# Side-chain swaps in a minibinder against a molybdopterin synthase subunit

The target was the molybdopterin synthase sulfur carrier subunit from Betaproteobacteria: MPKINLRLFALLREQTGVDRESLQTSAQSVAALRAELVQRGGAWASLQESARFKAAINQTLAGEDHAIQDGDEVAFFPPVTGG

The starting minibinder had 94 residues: DNLSDSEIHNISSETISDVRKEDLEVFKKLVKAAKEDDLEKIINLLIEFVKKKKKPKLVKKLEIVLELIKDPKMYDRIMTMNKIIINYFAQKLQ

In silico complex, binder last:
């Protein structure tokens, strides 16, 4: 199973208490990973709202269909303002 | 004088967006500093830009950020946050 490095920022980090997490996942896309994390419940449920939390793979913005590979750093963060 | 992760993200996002729109030469310096992982230079460039805009409350907040990054964990988090934002606006040049 692929192993990824999860990074959370801003409100999501504040509410989950997670800065970094190593995660084994069968998710093959940002959307699939988002859905997996949402099922944890609690503060993680806010990830359901993809308009509120964007994804970056290896520090570059990634769309919902973007593939996830072993060793990827996947970050979730609020939208960049002014954009 | 305390800034949350959310507030720091918003400050960086809004200020970097304004730099990209208003001063492309400073934005190019931000991109270079981000490639060099030089967060102190990033924050100082933002401070200089905001001083020219006559926003003293925002200058004070950025000076607080400059003190916060003396902590290595804060440096790492804020550096990554700013790289993602800078990379986002650099891609929008294309």
């Amino acid at each position: 199973m692929p192993k990824i490095n999860l990074r959370l920022f801003a409100l999501l980090r504040e509410q989950t208490g997670v800065d970094r997490e190593s995660l084994q996942t069968s998710a093959q896309s940002v959307a699939a990973l988002r859905a997996e994390l949402v099922q944890r419940g609690g503060a993680w449920a806010s990830l359901q709202e993809s308009a509120r939390f964007k994804a970056a793979i290896n520090q570059t913005l990634a769309g919902e269909d973007h593939a996830i590979q072993d060793g990827d750093e996947v970050a979730f963060f609020p939208p960049v303002t002014g954009g | 004088d305390n800034l949350s992760d959310s507030e720091i993200h918003n400050i960086s996002s809004e200020t970097i967006s304004d730099v990209r729109k208003e001063d492309l030469e400073v934005f190019k310096k931000l991109v270079k500093a981000a490639k060099e992982d030089d967060l102190e230079k990033i924050i100082n460039l933002l401070i200089e830009f905001v001083k020219k805009k006559k926003k003293p409350k925002l200058v004070k907040k950025l000076e607080i950020v400059l003190e916060l990054i003396k902590d290595p964990k804060m440096y790492d988090r804020i550096m990554t946050m700013n790289k993602i934002i800078i990379n986002y606006f650099a891609q929008k040049l294309q």

The site on the target combined a largely nonpolar patch (Phe9, Ala10, Ala56, Leu61, Phe77, Pro78, Val80), a charged rim (Arg7, Arg13, Glu14, Asp19, Arg20), a loop bearing Gln59, and the tail from Thr81 to Gly83. The binder met it with helices 1 and 5.

All structures and binding changes described here were computed, not measured. Each variant was compared with the parent sequence, meaning the best design up to that point. Residues belong to the binder unless assigned to the target.

Variant 1. Asp76Trp and Arg77His, in helix 5, left predicted binding about the same. Trp76 gave up salt bridges to target Arg7 and Arg20 and only grazed Arg7. His77 lost a salt bridge to target Asp19, but no longer held a positive charge beside target Arg13, and it packed against target Phe9. Losses and gains may have cancelled. The parent stayed.

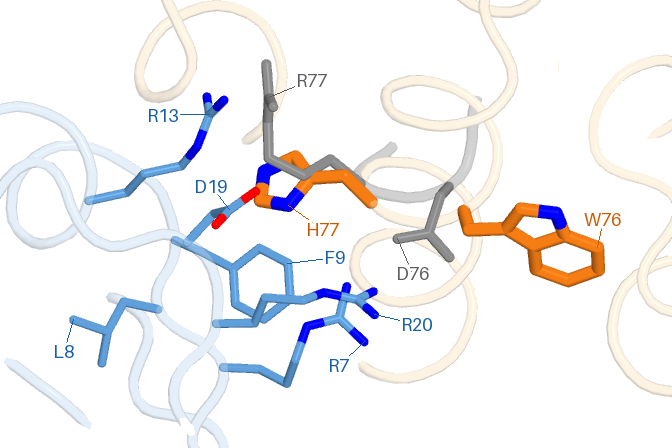
Asp76Trp and Arg77His near target Arg7, Phe9, Arg13, Asp19 and Arg20, with old side chains gray, new ones orange and target residues blue. Here and below, any dashes link polar atoms that lie close in one sampled model; only those that persist from model to model count as bonds in the text.

Variant 2. Asp5Leu in helix 1 and Tyr88Lys in helix 5 gave a far poorer predicted binder, which was dropped. No reliable bound arrangement emerged. Leucine could not replace Asp5's salt bridge to target Arg13, and lysine put a charge where Tyr88 had covered target Leu61 and Val80. Either could have been responsible.

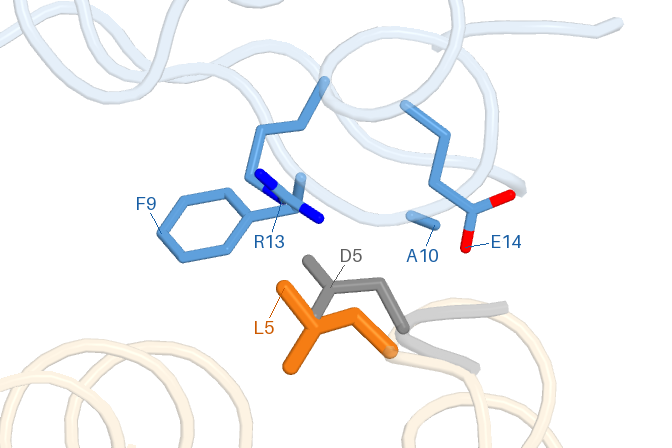
Asp5Leu, overlaid on the parent's pose, near target Ala10, Arg13 and Glu14.

Variant 3. With Lys92Leu, in helix 5, predicted binding was much weaker, and the parent was kept. The variant could not be placed confidently on the target. Lys92 had made no lasting contact, so the contacts did not explain this result.

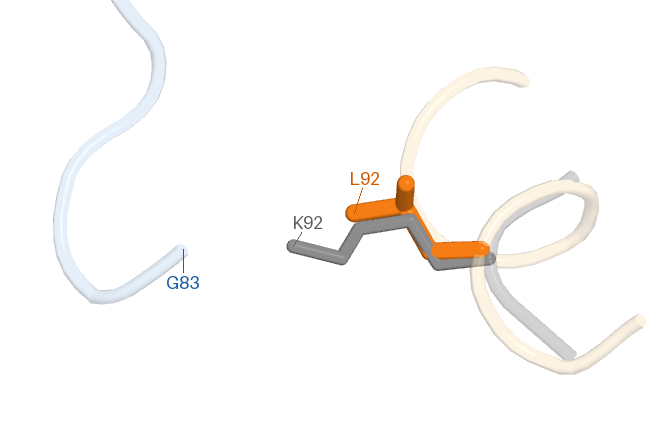
Lys92Leu, overlaid on the parent's pose, near target Gly83.

Variant 4. Ile84Thr and Lys92Arg were predicted to destabilize the complex greatly and were discarded. Again the binding pose was uncertain. Ile84 had nestled against target Ala56, Gln59 and Phe77, a setting that a smaller, polar threonine would probably fill poorly. Position 92 had already proved sensitive, however, so the cause remained open.

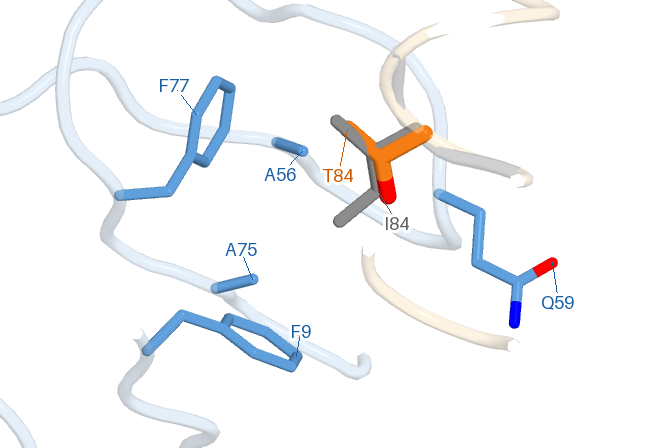
Ile84Thr, overlaid on the parent's pose, near target Phe9, Ala56, Gln59 and Phe77.

Variant 5. Arg77His and Phe89Gln, both in helix 5, made a better predicted binder, which became the parent sequence. His77 again rested on target Phe9 and Arg13, avoiding arginine's like-charge repulsion. Gln89 traded packing on target Val80 and Gly83 for a hydrogen bond to the backbone of target Thr81, a plausible use of an amide beside an exposed tail. Neither swap was tested alone.

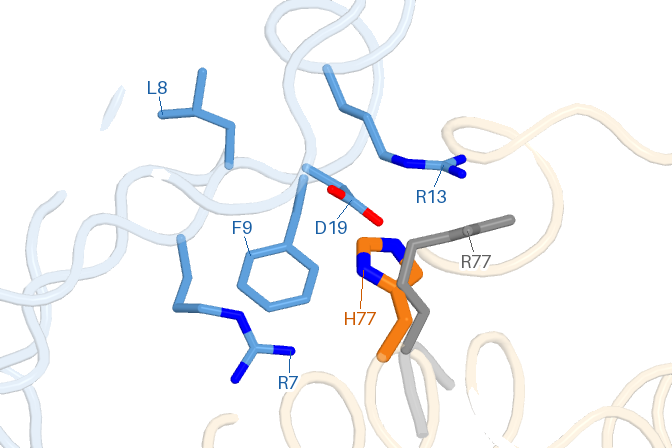
Arg77His near target Phe9, Arg13 and Asp19.

Variant 6. After Asp5Trp and Glu14His, in helix 1, predicted binding was far weaker, so neither was kept. Trp5 preserved the packing but lost the salt bridge to target Arg13 and a hydrogen bond to the backbone of target Ala10. His14 leaned more closely on target Thr81. The missing polar bonds were the likelier cause.

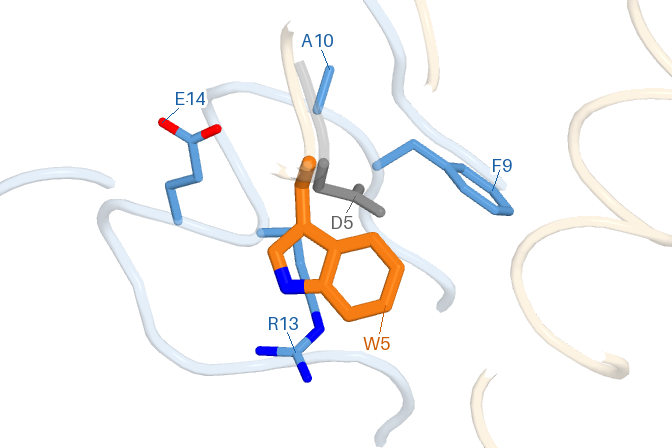
Asp5Trp near target Ala10, Arg13 and Glu14.

Variant 7. His9Phe, in helix 1, was predicted to stabilize the complex greatly and was carried forward. Histidine had packed on target Ala10 and Pro78. Phenylalanine kept those contacts and also reached target Phe77. Its larger ring, with no polar nitrogens to bury, probably suited this hydrophobic patch better.

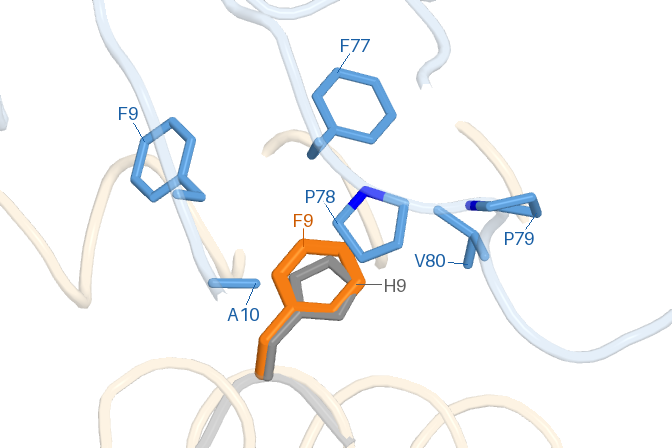
His9Phe near target Phe9, Ala10, Phe77 and Pro78.

Variant 8. Asp5Gln with His77Arg yielded a much poorer predicted binder, and the parent stood. Neutral Gln5 lost the salt bridge to target Arg13 and the hydrogen bond to target Ala10. Arg77 regained its bridge to target Asp19 but returned a positive charge to Arg13's side. Both swaps plausibly worsened the charge balance around that target arginine.

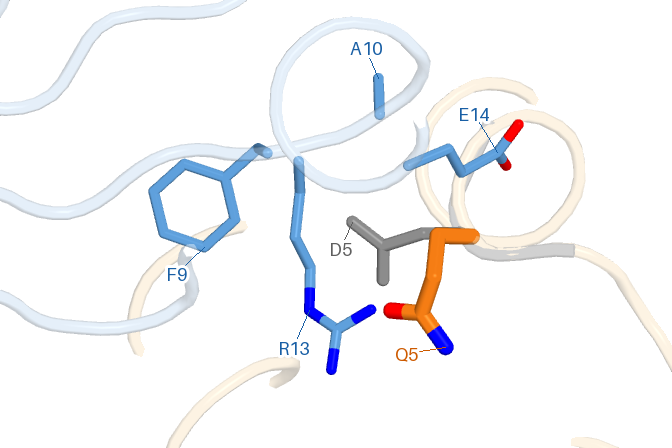
Asp5Gln near target Ala10, Arg13 and Glu14.

Variant 9. Glu67Asp in helix 4 and Tyr88Ile in helix 5 gave stronger predicted binding, and both entered the parent sequence. Ile88 kept tyrosine's contacts with target Leu61 and Val80 and added target Phe77, while Ile84 now reached target Phe9. A compact, branched side chain may have let the helix sit more snugly. Position 67 stayed off the interface, which made Ile88 the likelier contributor without proving it.

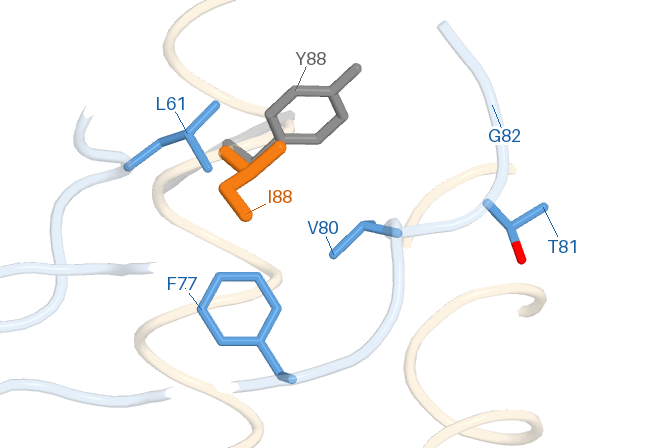
Tyr88Ile near target Leu61, Phe77 and Val80.

Variant 10. Val31Lys, in helix 2, made no real difference to predicted binding and was not adopted. Neither side chain engaged the target, although new contacts appeared elsewhere, including a hydrogen bond from Ser4 to target Glu14.

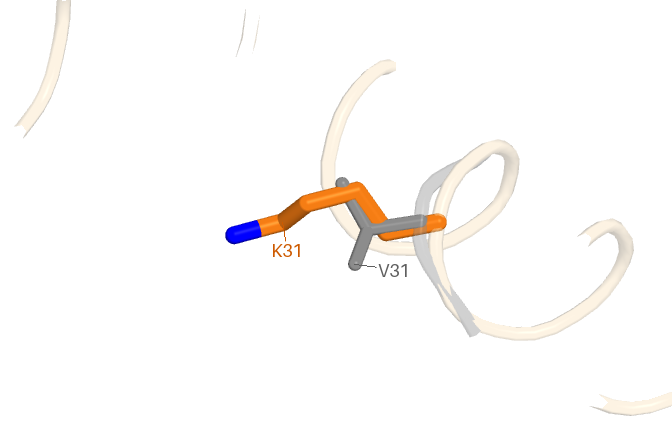
Val31Lys, with no target residue close enough to draw.

Variant 11. With Arg20Met in helix 1 and Glu40Asp in helix 3, predicted binding held level, and the parent remained. Neither position had a steady contact with the target before or after.

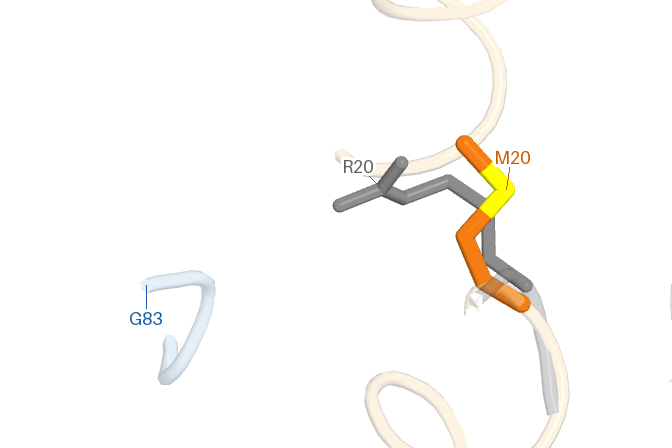
Arg20Met near target Gly83.

Variant 12. Ser17His in helix 1 and His77Glu were predicted to destabilize the complex and were set aside. His17 packed on target Thr81, which serine had only brushed. Glu77 formed a salt bridge with target Arg13, but left target Phe9 and sat near the negative target Asp19. With opposite target charges flanking position 77, either sign of charge probably met some repulsion, though His17 could also have contributed.

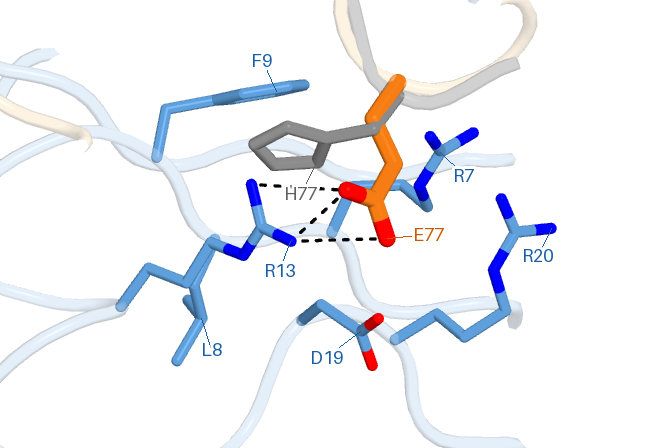
His77Glu near target Phe9, Arg13 and Asp19.

Variant 13. Ser17Gly and the loop swap Asp23Asn gave an equally good predicted binder, leaving the parent in place. Like serine, Gly17 only skimmed the target's tail, and position 23 made no contact. Gln89 gained a hydrogen bond to the backbone of target Gly82, while Glu14 slipped off target Thr81.

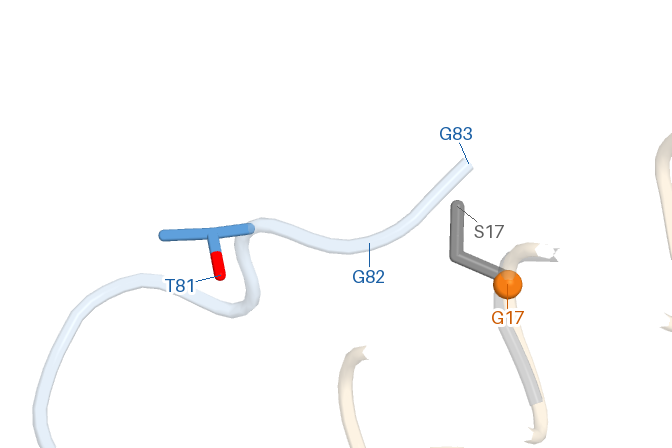
Ser17Gly near target Thr81, Gly82 and Gly83.

Variant 14. Lys60Glu, in helix 4, left predicted binding essentially unchanged and was not retained. The charge reversal fell at a position with no steady target contact.

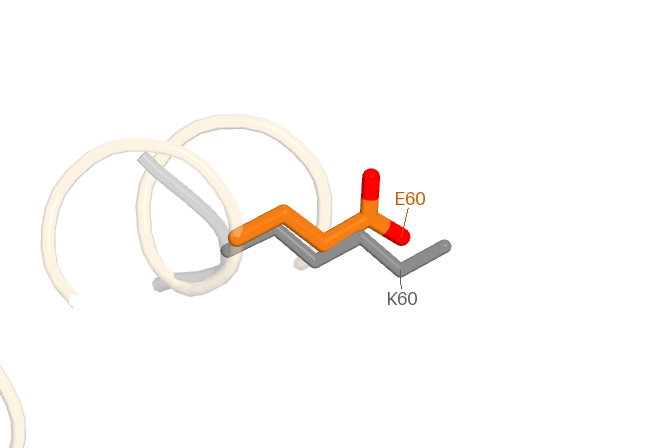
Lys60Glu, with no target residue close enough to draw.

Variant 15. Ser17Gly and Val19Ala, in helix 1, were predicted neither to stabilize nor to destabilize the complex, so the parent continued. Gly17 lightly touched target Gly82 and Gly83, and position 19 stayed clear of the target. The serine hydroxyl again seemed dispensable.

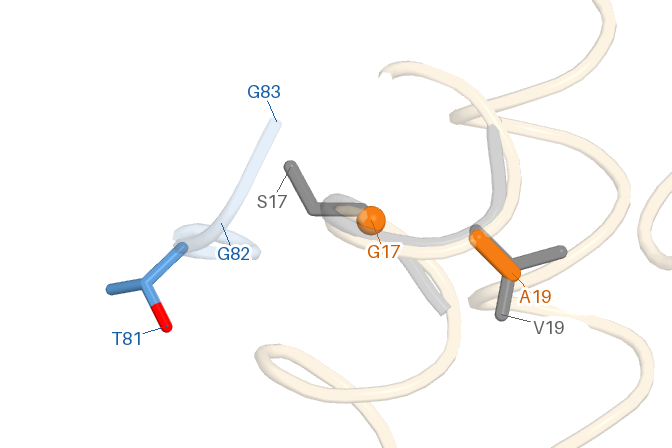
Ser17Gly and Val19Ala near target Thr81, Gly82 and Gly83.

Variant 16. Phe9Leu weakened predicted binding, and phenylalanine was retained. Leucine still touched target Ala10 and Pro78 but lost the rings of target Phe9 and Phe77. Nearby, Ile84 came off target Phe9 and Ile85 off target Val80. Together with variant 7, this suggested that the position needed both a nonpolar surface and the reach of a phenyl ring.

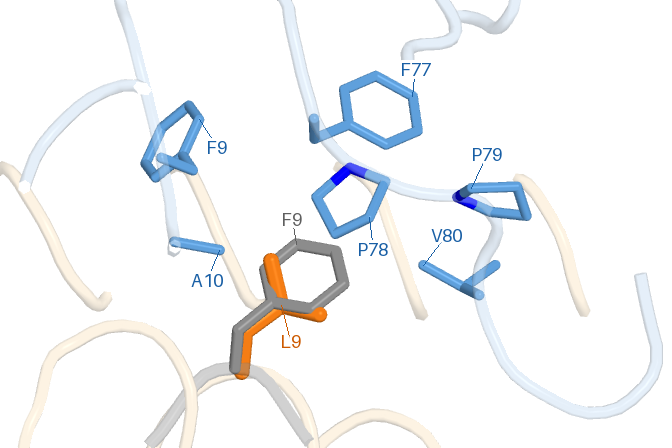
Phe9Leu near target Phe9, Ala10, Phe77 and Pro78.

Variant 17. Ser17Gly combined with the loop swap Lys55Asp produced a far poorer predicted binder and went no further. Gly17 grazed target Gly82, and position 55 touched nothing on the target. Elsewhere, Asp5 and Ser6 lost hydrogen bonds to target Ala10 and Glu14, respectively. Earlier tolerance of Gly17 pointed toward Lys55Asp or the combination, but the contacts did not show how the effect spread.

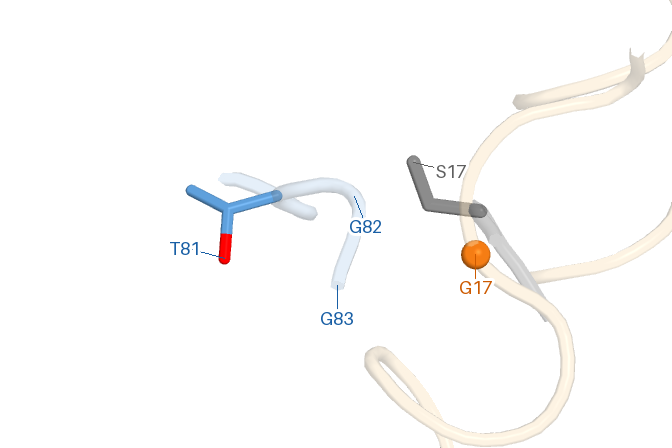
Ser17Gly near target Thr81, Gly82 and Gly83.

Variant 18. Ser4Lys, just before helix 1, and Ser17Thr kept predicted binding about where it was, and neither was taken up. Both replaced glancing contacts: Lys4 packed on target Glu14, and Thr17 hydrogen-bonded to the backbone of target Thr81 and packed on target Gly82. Ser6 lost its bond to the backbone of target Leu11, perhaps offsetting those gains.

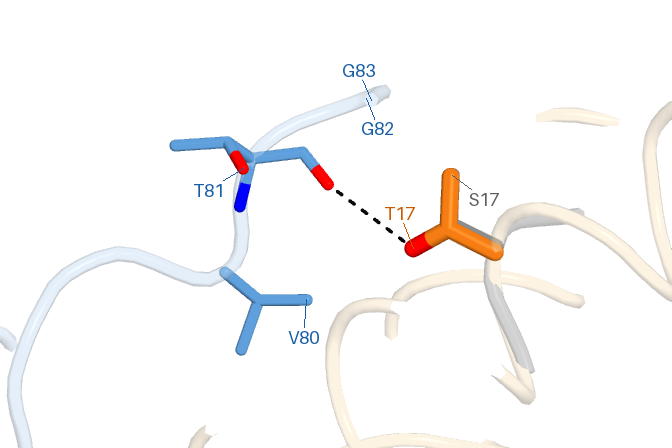
Ser17Thr near target Val80, Thr81 and Gly82.

Variant 19. With Asp76Tyr and Asn87Gln, in helix 5, predicted binding was weaker, and the parent was kept. Tyr76 replaced the salt bridges to target Arg7 and Arg20 with packing and a hydrogen bond to Arg7. The longer Gln87 lost asparagine's bond to the backbone of target Gln59, and Lys83 also lost its bond to that residue. Since variant 1 had tolerated losing Asp76, albeit alongside another swap, the disruption at target Gln59 may have mattered more.

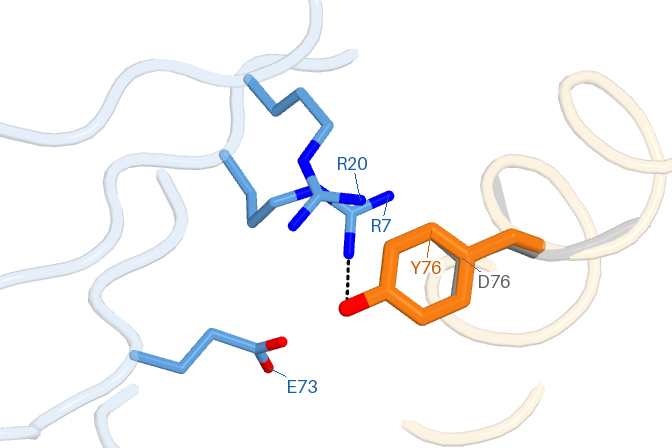
Asp76Tyr near target Arg7, Arg20 and Glu73.

The best design was variant 9, carrying His9Phe, Glu67Asp, Arg77His, Tyr88Ile and Phe89Gln. It had a confidently modelled interface and far stronger predicted binding than the start: DNLSDSEIFNISSETISDVRKEDLEVFKKLVKAAKEDDLEKIINLLIEFVKKKKKPKLVKKLEIVLDLIKDPKMYDHIMTMNKIIINIQAQKLQ

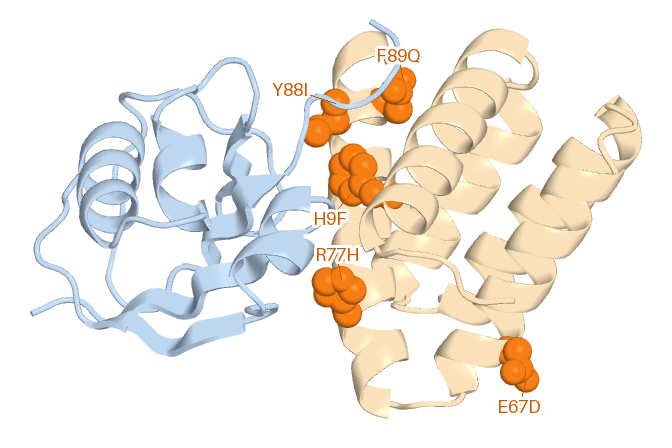
The final complex, with the target pale blue, the binder pale orange and side chains that differ from the start as orange spheres.

The predictions favored close nonpolar packing at the centre of this site. The clearest preference was phenylalanine at binder position 9, over histidine or leucine, against target Phe9, Ala10, Phe77 and Pro78. Met81, Ile84, Ile85 and Ile88 completed the cover from target Phe9 to Leu61 and Val80.

At the rim, the favored designs had aspartate at position 5 facing target Arg13, and histidine at 77 between target Arg13 and Asp19. They kept Ser6 bonded to target Leu11 and Glu14, Asp76 paired with target Arg7 and Arg20, Lys83 and Asn87 at target Gln59, and Ser13 and Gln89 at target Thr81. These preferences were less certain, resting on paired swaps or on contacts alone.

The predictions argued against removing the charge at 5, placing a full charge at 77, or putting polar side chains at 84 and 88, though each was tested only alongside another swap. Position 17 tolerated small residues, and most swaps away from the interface changed little. Leucine at 92 and, less certainly, aspartate at 55 were exceptions to avoid, even though neither position had steadily touched the target.